# A minibinder on the strands and loops of a DUF402 protein

The binder covered a patch of strands and adjoining loops on a DUF402 domain-containing protein from Actinomycetes, a surface where small hydrophobic side chains lay among charged ones. The starting design, a helical minibinder of 66 residues, met it mainly with its first two helices. All structures and effects on binding described here were computed, and none was measured.

Target sequence: MGRGGAVGAAGSGTERAALVAFRDHGFTPVAARLIDNLLYSDQIYHRHDGPRRYFWLIEEDVQLVYEPFGWRNEWYVDVVSFVSEDRGGLPLFTVHDRYLDLVVEGMGPTYRAVDLDEAGEALVSGSLNAHELRLALTATQRFTDAYLHRGAVFPPPAVARAFSADHDYPNWCEAAASPPS

Starting binder: MEKNLTPEQKQFLEQVKELVELFKKQASPAGIKLLVELQKEQVKAAFPDDPEFQELVEKYLDKFAQ

A model of the two together, with the target as the first chain:
Amino acid sequence: MGRGGAVGAAGSGTERAALVAFRDHGFTPVAARLIDNLLYSDQIYHRHDGPRRYFWLIEEDVQLVYEPFGWRNEWYVDVVSFVSEDRGGLPLFTVHDRYLDLVVEGMGPTYRAVDLDEAGEALVSGSLNAHELRLALTATQRFTDAYLHRGAVFPPPAVARAFSADHDYPNWCEAAASPPS
Amino acid sequence: MEKNLTPEQKQFLEQVKELVELFKKQASPAGIKLLVELQKEQVKAAFPDDPEFQELVEKYLDKFAQ
């Protein structure tokens, strides 16, 4: 769950100012943009050569990042949950990791689940309770059915529309020719 | 501005400009001040070895904090 409050925007698809807080920034709020159920923000971490656009589908409980490591033509899809609050008149979304991750090759449909053992360890240790795991598995099933199974289109259309060519990163639609011929 | 920007710096600056335009339309003065503070932190984290670029971005942001 974790959907924010009702949207009172005048027009569907109007972009709104927002804030997001997630673990990679130590839960310190950063600027974000919100359009319908898509939240996104350009962030630079560690050894990245430039910004990476982080995408969150708030109603679908996932975070998506293309090429976080910069050389594999992969999307990382993290199952997450959201808590929303008002901060200075702006929606602030706090993102909590739910341990389940998918790695999608190129435009899909090939993907692999990763860190399933970590989700199991989290359940045993109590870092993740049974209810949270059930929601994470539900989100995983819904996401894979919507975007990866049976001829579905990946990345999600809302993400694809917000994935801008203004990044100098290799074109993710063309980055399947490794190794070089 | 006389500095030649790298492609990464151009991308960062363009993102900052887009955020400023969005926040100007929708955010309160407090929200605009918050944006400015956050972007100043981000440029220092993203480009720690380029104080000239940091200063360029900070000057741009200060213009909108008025």

Each mutant was compared with the parent sequence, meaning the best design up to that point.

## The strand edge and the central patch

The first mutant had alanine in place of Leu22, serine in place of Gln26, asparagine in place of Gly31 and phenylalanine in place of Leu35. It was predicted to bind less tightly than the parent sequence and had no reliable placement. Binder Leu22 had lain across target Glu15, Arg16, Ala17 and Arg33, while Gln26 hydrogen-bonded to the backbone of target Glu15 and Ala17. Shortening both may have loosened that edge, though no single mutation could be blamed.

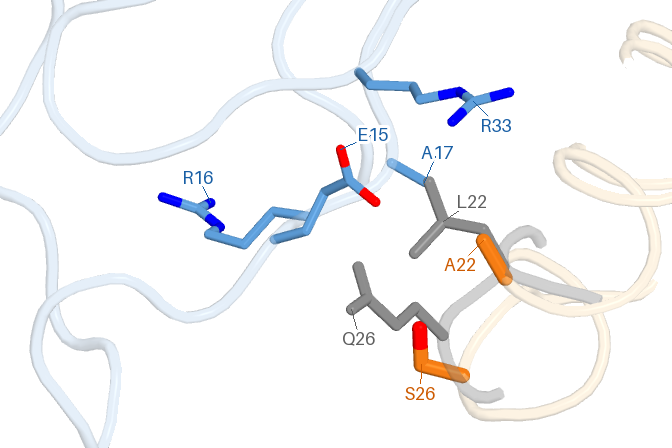
Alanine and serine in place of binder Leu22 and Gln26, laid onto the parent's pose near target Glu15, Arg16, Ala17 and Arg33, with old side chains gray, new ones orange and target residues blue. The close-ups each come from a single predicted structure, whose polar contacts are dashed; the text counts only contacts that most of the models share.

With isoleucine in place of Leu38, the binder was expected to grip the target far more tightly, and this became the parent sequence. Leucine had touched target Pro29 and Val30, whereas isoleucine in this model rested on Val30 alone. The contacts did not explain so large a gain; perhaps branching nearer the backbone fitted this hydrophobic spot better.

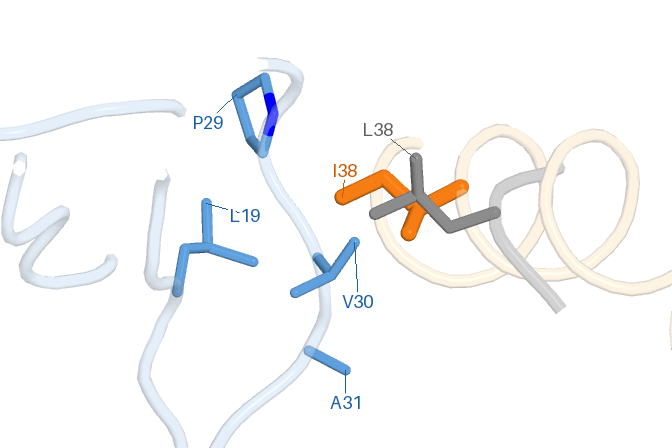
Isoleucine in place of binder Leu38, with target Leu19, Pro29, Val30 and Ala31.

The binder bearing asparagine in place of Gln15 and phenylalanine in place of Leu35 engaged the target more tightly in the prediction, and both mutations were carried forward. Asn15 kept the glutamine's contact with target Asp42 and added a hydrogen bond to target Arg33. Phe35 settled against target Ala31, which leucine had only grazed. Either could have helped, since an amide can accept a hydrogen bond from arginine and a broad ring can cover an alanine.

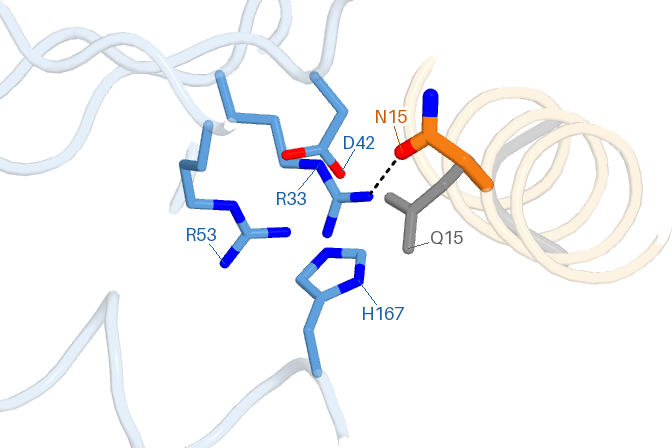
Asparagine in place of binder Gln15, with target Arg33, Asp42, Arg53 and His167.

A mutant with isoleucine in place of Gln26 and leucine in place of Ile38 was predicted to bind far less tightly, and its position on the target was uncertain. Isoleucine had no side-chain amide to reproduce the bonds from Gln26 to the target backbone. However, restoring Leu38 also undid the earlier gain, so the cost at position 26 could not be separated.

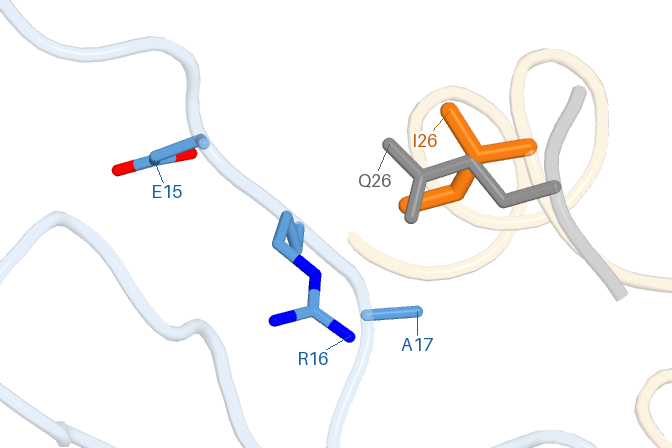
Isoleucine in place of binder Gln26, with target Glu15, Arg16 and Ala17.

Given serine in place of Gln26, glutamate in place of Leu34, alanine in place of Phe35 and lysine in place of Pro48, the binder was expected to hold far more loosely. No dependable complex emerged. Serine was probably too short to reach the target backbone, and alanine too small to cover target Ala31. Binder Leu34 had leaned on target Arg87, but any attraction from a glutamate there did not rescue the combination.

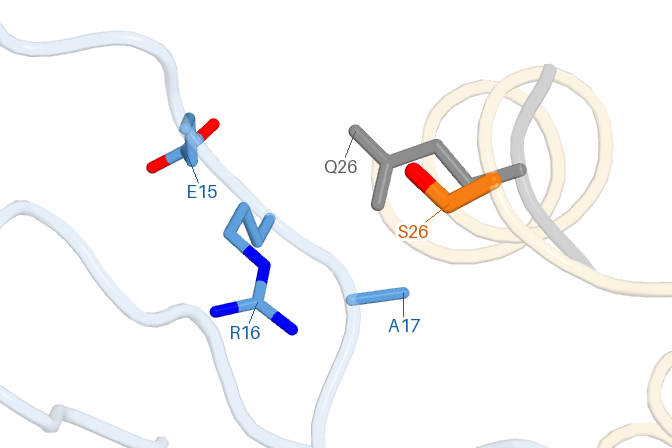
Serine in place of binder Gln26, laid onto the parent's pose beside target Glu15, Arg16 and Ala17.

## The rim and the flanking loops

The binder carrying leucine in place of both Glu8 and Gln11, isoleucine in place of Leu34 and glutamate in place of Lys63 was modelled as engaging more tightly, and it became the parent sequence. Glu8 had only skimmed the target, but Leu8 nestled against target Pro51, and position 11 moved its contact from Pro51 to target Trp172. Ile34 stayed on target Arg87, Glu63 made no consistent contact, and binder Gln42 gained a hydrogen bond to target His25. Leucines against proline and tryptophan rings offered a plausible, though unisolated, explanation.

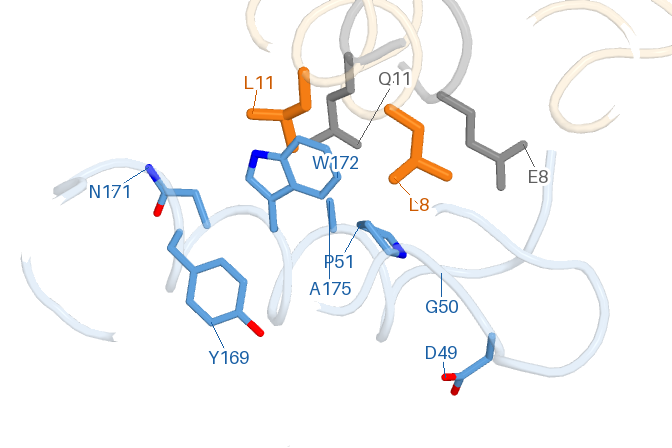
Leucines in place of binder Glu8 and Gln11, with target Gly50, Pro51, Tyr169 and Trp172 among the neighbours.

The next mutant combined tryptophan in place of Glu18, histidine in place of Gln26, serine in place of Gly31 and asparagine in place of Gln42. Its predicted binding was far weaker, and it could not be docked with confidence. All these positions had made polar contacts: Glu18 a salt bridge with target Arg33, Gln26 its backbone bonds, Gly31 a main-chain hydrogen bond with target Gly88, and Gln42 the bond to target His25. Disturbing any of them could have contributed.

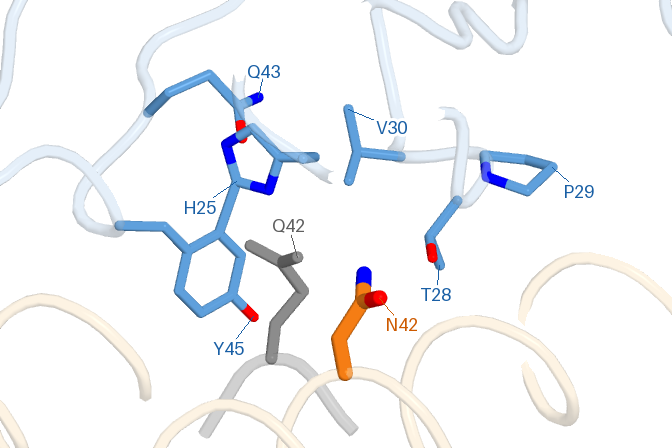
Asparagine in place of binder Gln42, with target His25, Thr28, Pro29, Val30, Gln43 and Tyr45.

Once it had glycine in place of Glu14, phenylalanine in place of Lys25, alanine in place of Gly31 and valine in place of Ile38, the binder was expected to grip far more loosely. Positions 14 and 25 made no lasting target contact before or after, and Val38 still met target Pro29 and Val30. Ala31 touched target Leu90 instead of bonding to Gly88, and binder Gln42 lost its bond to target His25. The added methyl may have displaced the second helix, though a smaller residue at 38 or a helix-weakening glycine at 14 could also have mattered.

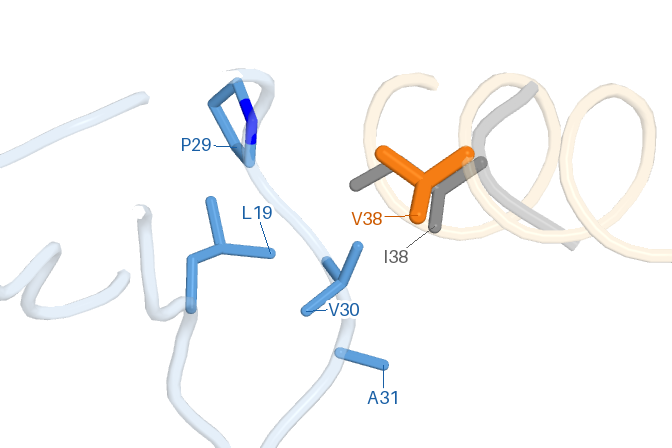
Valine in place of binder Ile38, with target Leu19, Pro29, Val30 and Ala31.

## Around the target's Arg33

The binder with arginine in place of Glu18, isoleucine in place of Leu19, methionine in place of Ala46 and valine in place of Phe47 engaged the target far less tightly in the model. Arg18 found a salt bridge to target Asp166 and a hydrogen bond to His167, but put a positive charge beside target Arg33, the glutamate's former partner. Ile19 kept target Ala31 and also reached Arg33, while positions 46 and 47 shifted from target Ile44 to Tyr45. The new contacts apparently did not repay the repulsion and rearrangement.

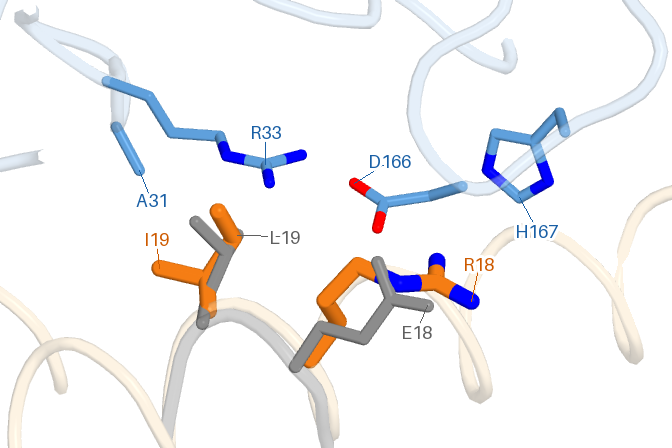
Arginine and isoleucine in place of binder Glu18 and Leu19, with target Ala31, Arg33, Asp166 and His167.

A mutant with isoleucine in place of Glu14 and glutamine in place of Leu22 was predicted to bind far more weakly and had no trustworthy placement. Binder Glu14 had lain clear of the target, so suspicion fell on the loss of leucine between the target's 15–17 stretch and Arg33.

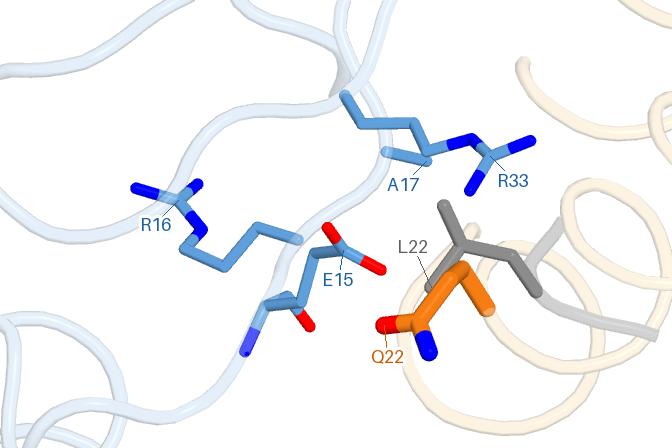
Glutamine in place of binder Leu22, from the double mutant, with target Glu15, Arg16, Ala17 and Arg33.

With glutamine in place of Leu22 as the only mutation, the expected grip was far looser, so this change sufficed by itself. Gln22 still touched target Arg16 and Ala17 and even hydrogen-bonded to the backbone of Glu15, but it no longer reached Arg33, and the bond from binder Gln42 to target His25 vanished. The site seemed to prefer hydrophobic bulk against alanine and the arginines' aliphatic stems over an extra hydrogen bond.

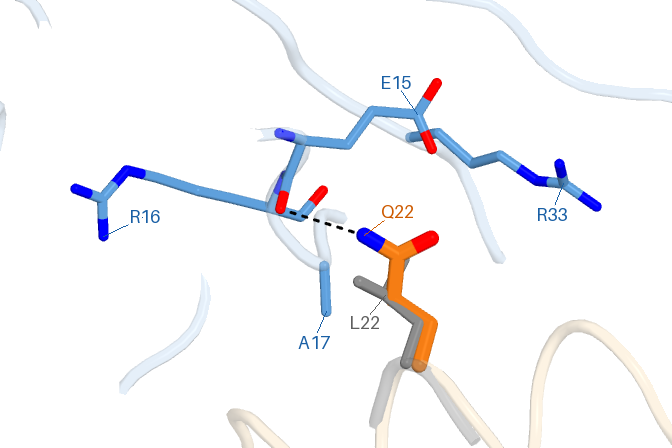
Glutamine alone in place of binder Leu22, with target Glu15, Arg16, Ala17 and Arg33.

## The Gly88 loop and the hydrophobic contacts

The binder bearing leucine in place of both Phe12 and Glu21, arginine in place of Gly31 and glycine in place of Glu41 was computed to engage far less tightly, with no secure docking. Phe12 had covered target Ile44, whereas Glu21 and Glu41 had little or no contact. An arginine was probably hard to accommodate where glycine had approached target Gly88 backbone to backbone, though losing the aromatic ring may also have counted.

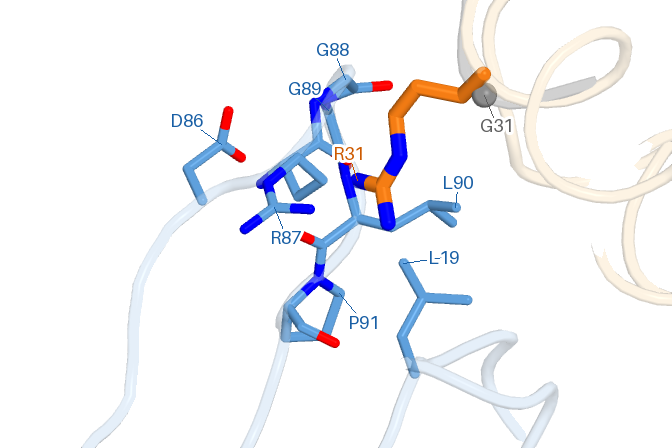
Arginine in place of binder Gly31, laid onto the parent's pose near target Leu19, Arg87, Gly88 and Leu90.

The mutant with serine in place of Leu11 and glutamate in place of Leu22 was predicted to bind far less tightly, and its orientation was unresolved. Both mutations removed hydrophobic side chains, one from target Trp172 and the other from beside target Ala17. The nearby target arginines might have seemed to invite an acid at 22, but the outcome was consistent with that position needing a nonpolar residue.

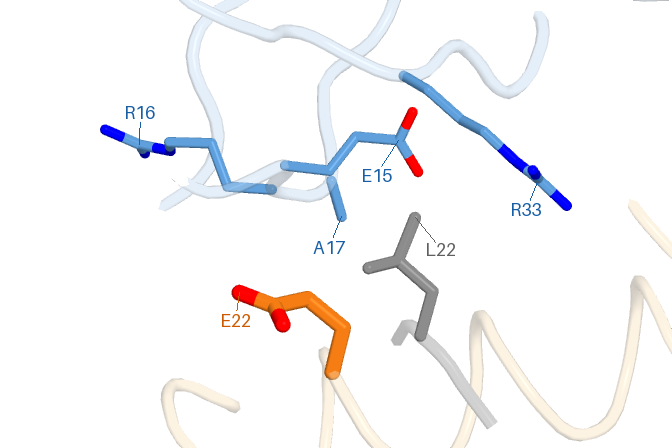
Glutamate in place of binder Leu22, with target Glu15, Arg16, Ala17 and Arg33.

With methionine in place of Leu11 and asparagine in place of Ala27, the binder was expected to grip about as tightly as the parent sequence, which was retained. Met11 exchanged target Trp172 for Pro51 and Tyr169, suggesting that this rim offered alternative hydrophobic partners. Asn27 gave up a marginal contact with target Leu90. Elsewhere, binder Ala30 met target Gly88 and binder Gln26 lost its bond to target Glu15.

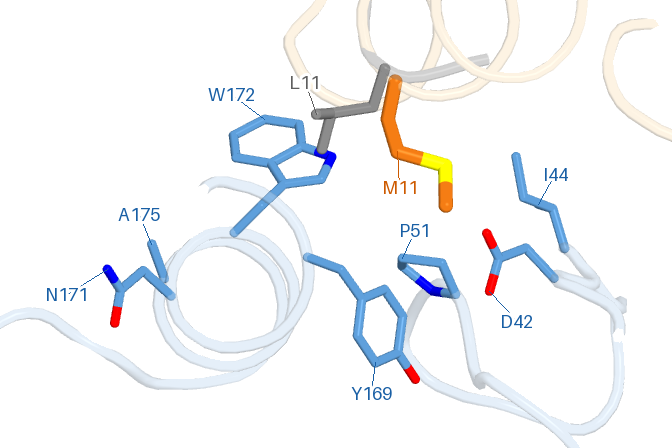
Methionine in place of binder Leu11, with target Ile44, Pro51, Tyr169 and Trp172 among the neighbours.

The binder carrying leucine in place of Gly31 and serine in place of Ala45 engaged the target far less tightly in the prediction. Ala45 had merely brushed target His46. Leu31 pressed against target Gly88 and Leu90, but the hydrogen bonds from binder residues 28 and 31 to Gly88 disappeared, as did the contacts of Ile34 with target Arg87 and Ile38 with target Pro29. The side chain seemed to wedge the second helix away.

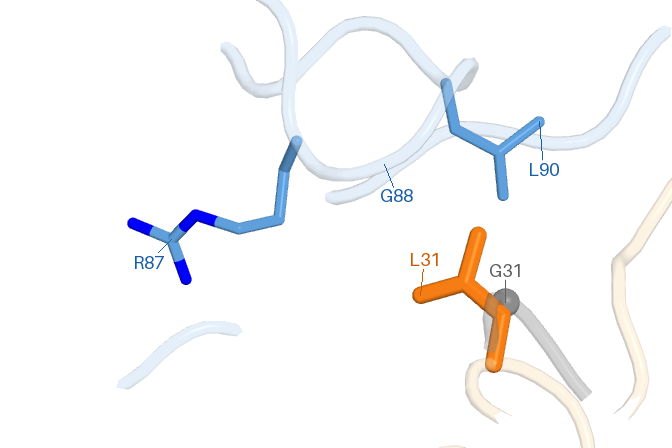
Leucine in place of binder Gly31, with target Arg87, Gly88 and Leu90.

Taken alone, glutamate in place of Phe35 gave far weaker predicted binding and no convincing complex. The ring had covered target Ala31, and a carboxylate there would presumably have shed water without finding a compensating partner.

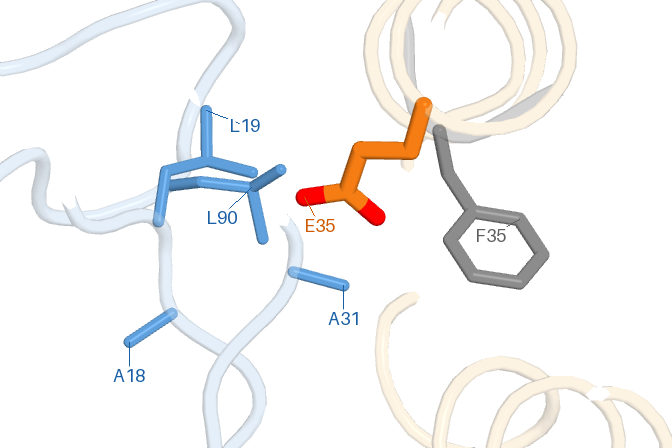
Glutamate in place of binder Phe35, laid onto the parent's pose near target Ala18, Leu19, Ala31 and Leu90.

## What the surface favored

The best design overall carried Leu8, Leu11, Asn15, Ile34, Phe35, Ile38 and Glu63. It had a confidently modelled interface and was predicted to bind far more tightly than the starting design.

Final binder: MEKNLTPLQKLFLENVKELVELFKKQASPAGIKIFVEIQKEQVKAAFPDDPEFQELVEKYLDEFAQ

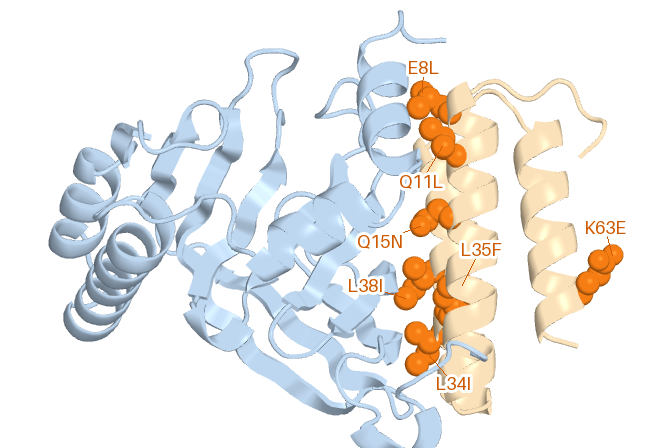
The final complex, with the target pale blue, the binder pale orange and side chains that differ from the start as orange spheres.

The predictions favored a hydrophobic centre. Single mutations gave the clearest support to binder Leu22 over target Ala17, Phe35 over target Ala31 and Ile38 against target Pro29 and Val30. Binder Leu19 and Phe23 completed that centre, while Phe12, Ala46 and Phe47 surrounded target Ile44. At the rim, leucine at 8 and leucine or methionine at 11 appeared to suit the target's proline and aromatic rings.

The favored polar contacts, inferred from combined mutations, were binder Asn15 and Glu18 to target Arg33, Gln26 to the backbone of target Glu15 and Ala17, and Gln42 to target His25. Binder Ser28 and Gly31 held target Gly88, and every mutant that replaced that glycine fared worse, although always with other mutations present. The predictions therefore argued against any side chain at 31, a positive charge at 18, loss of the glutamine at 26, and polar or acidic residues at 22 and 35.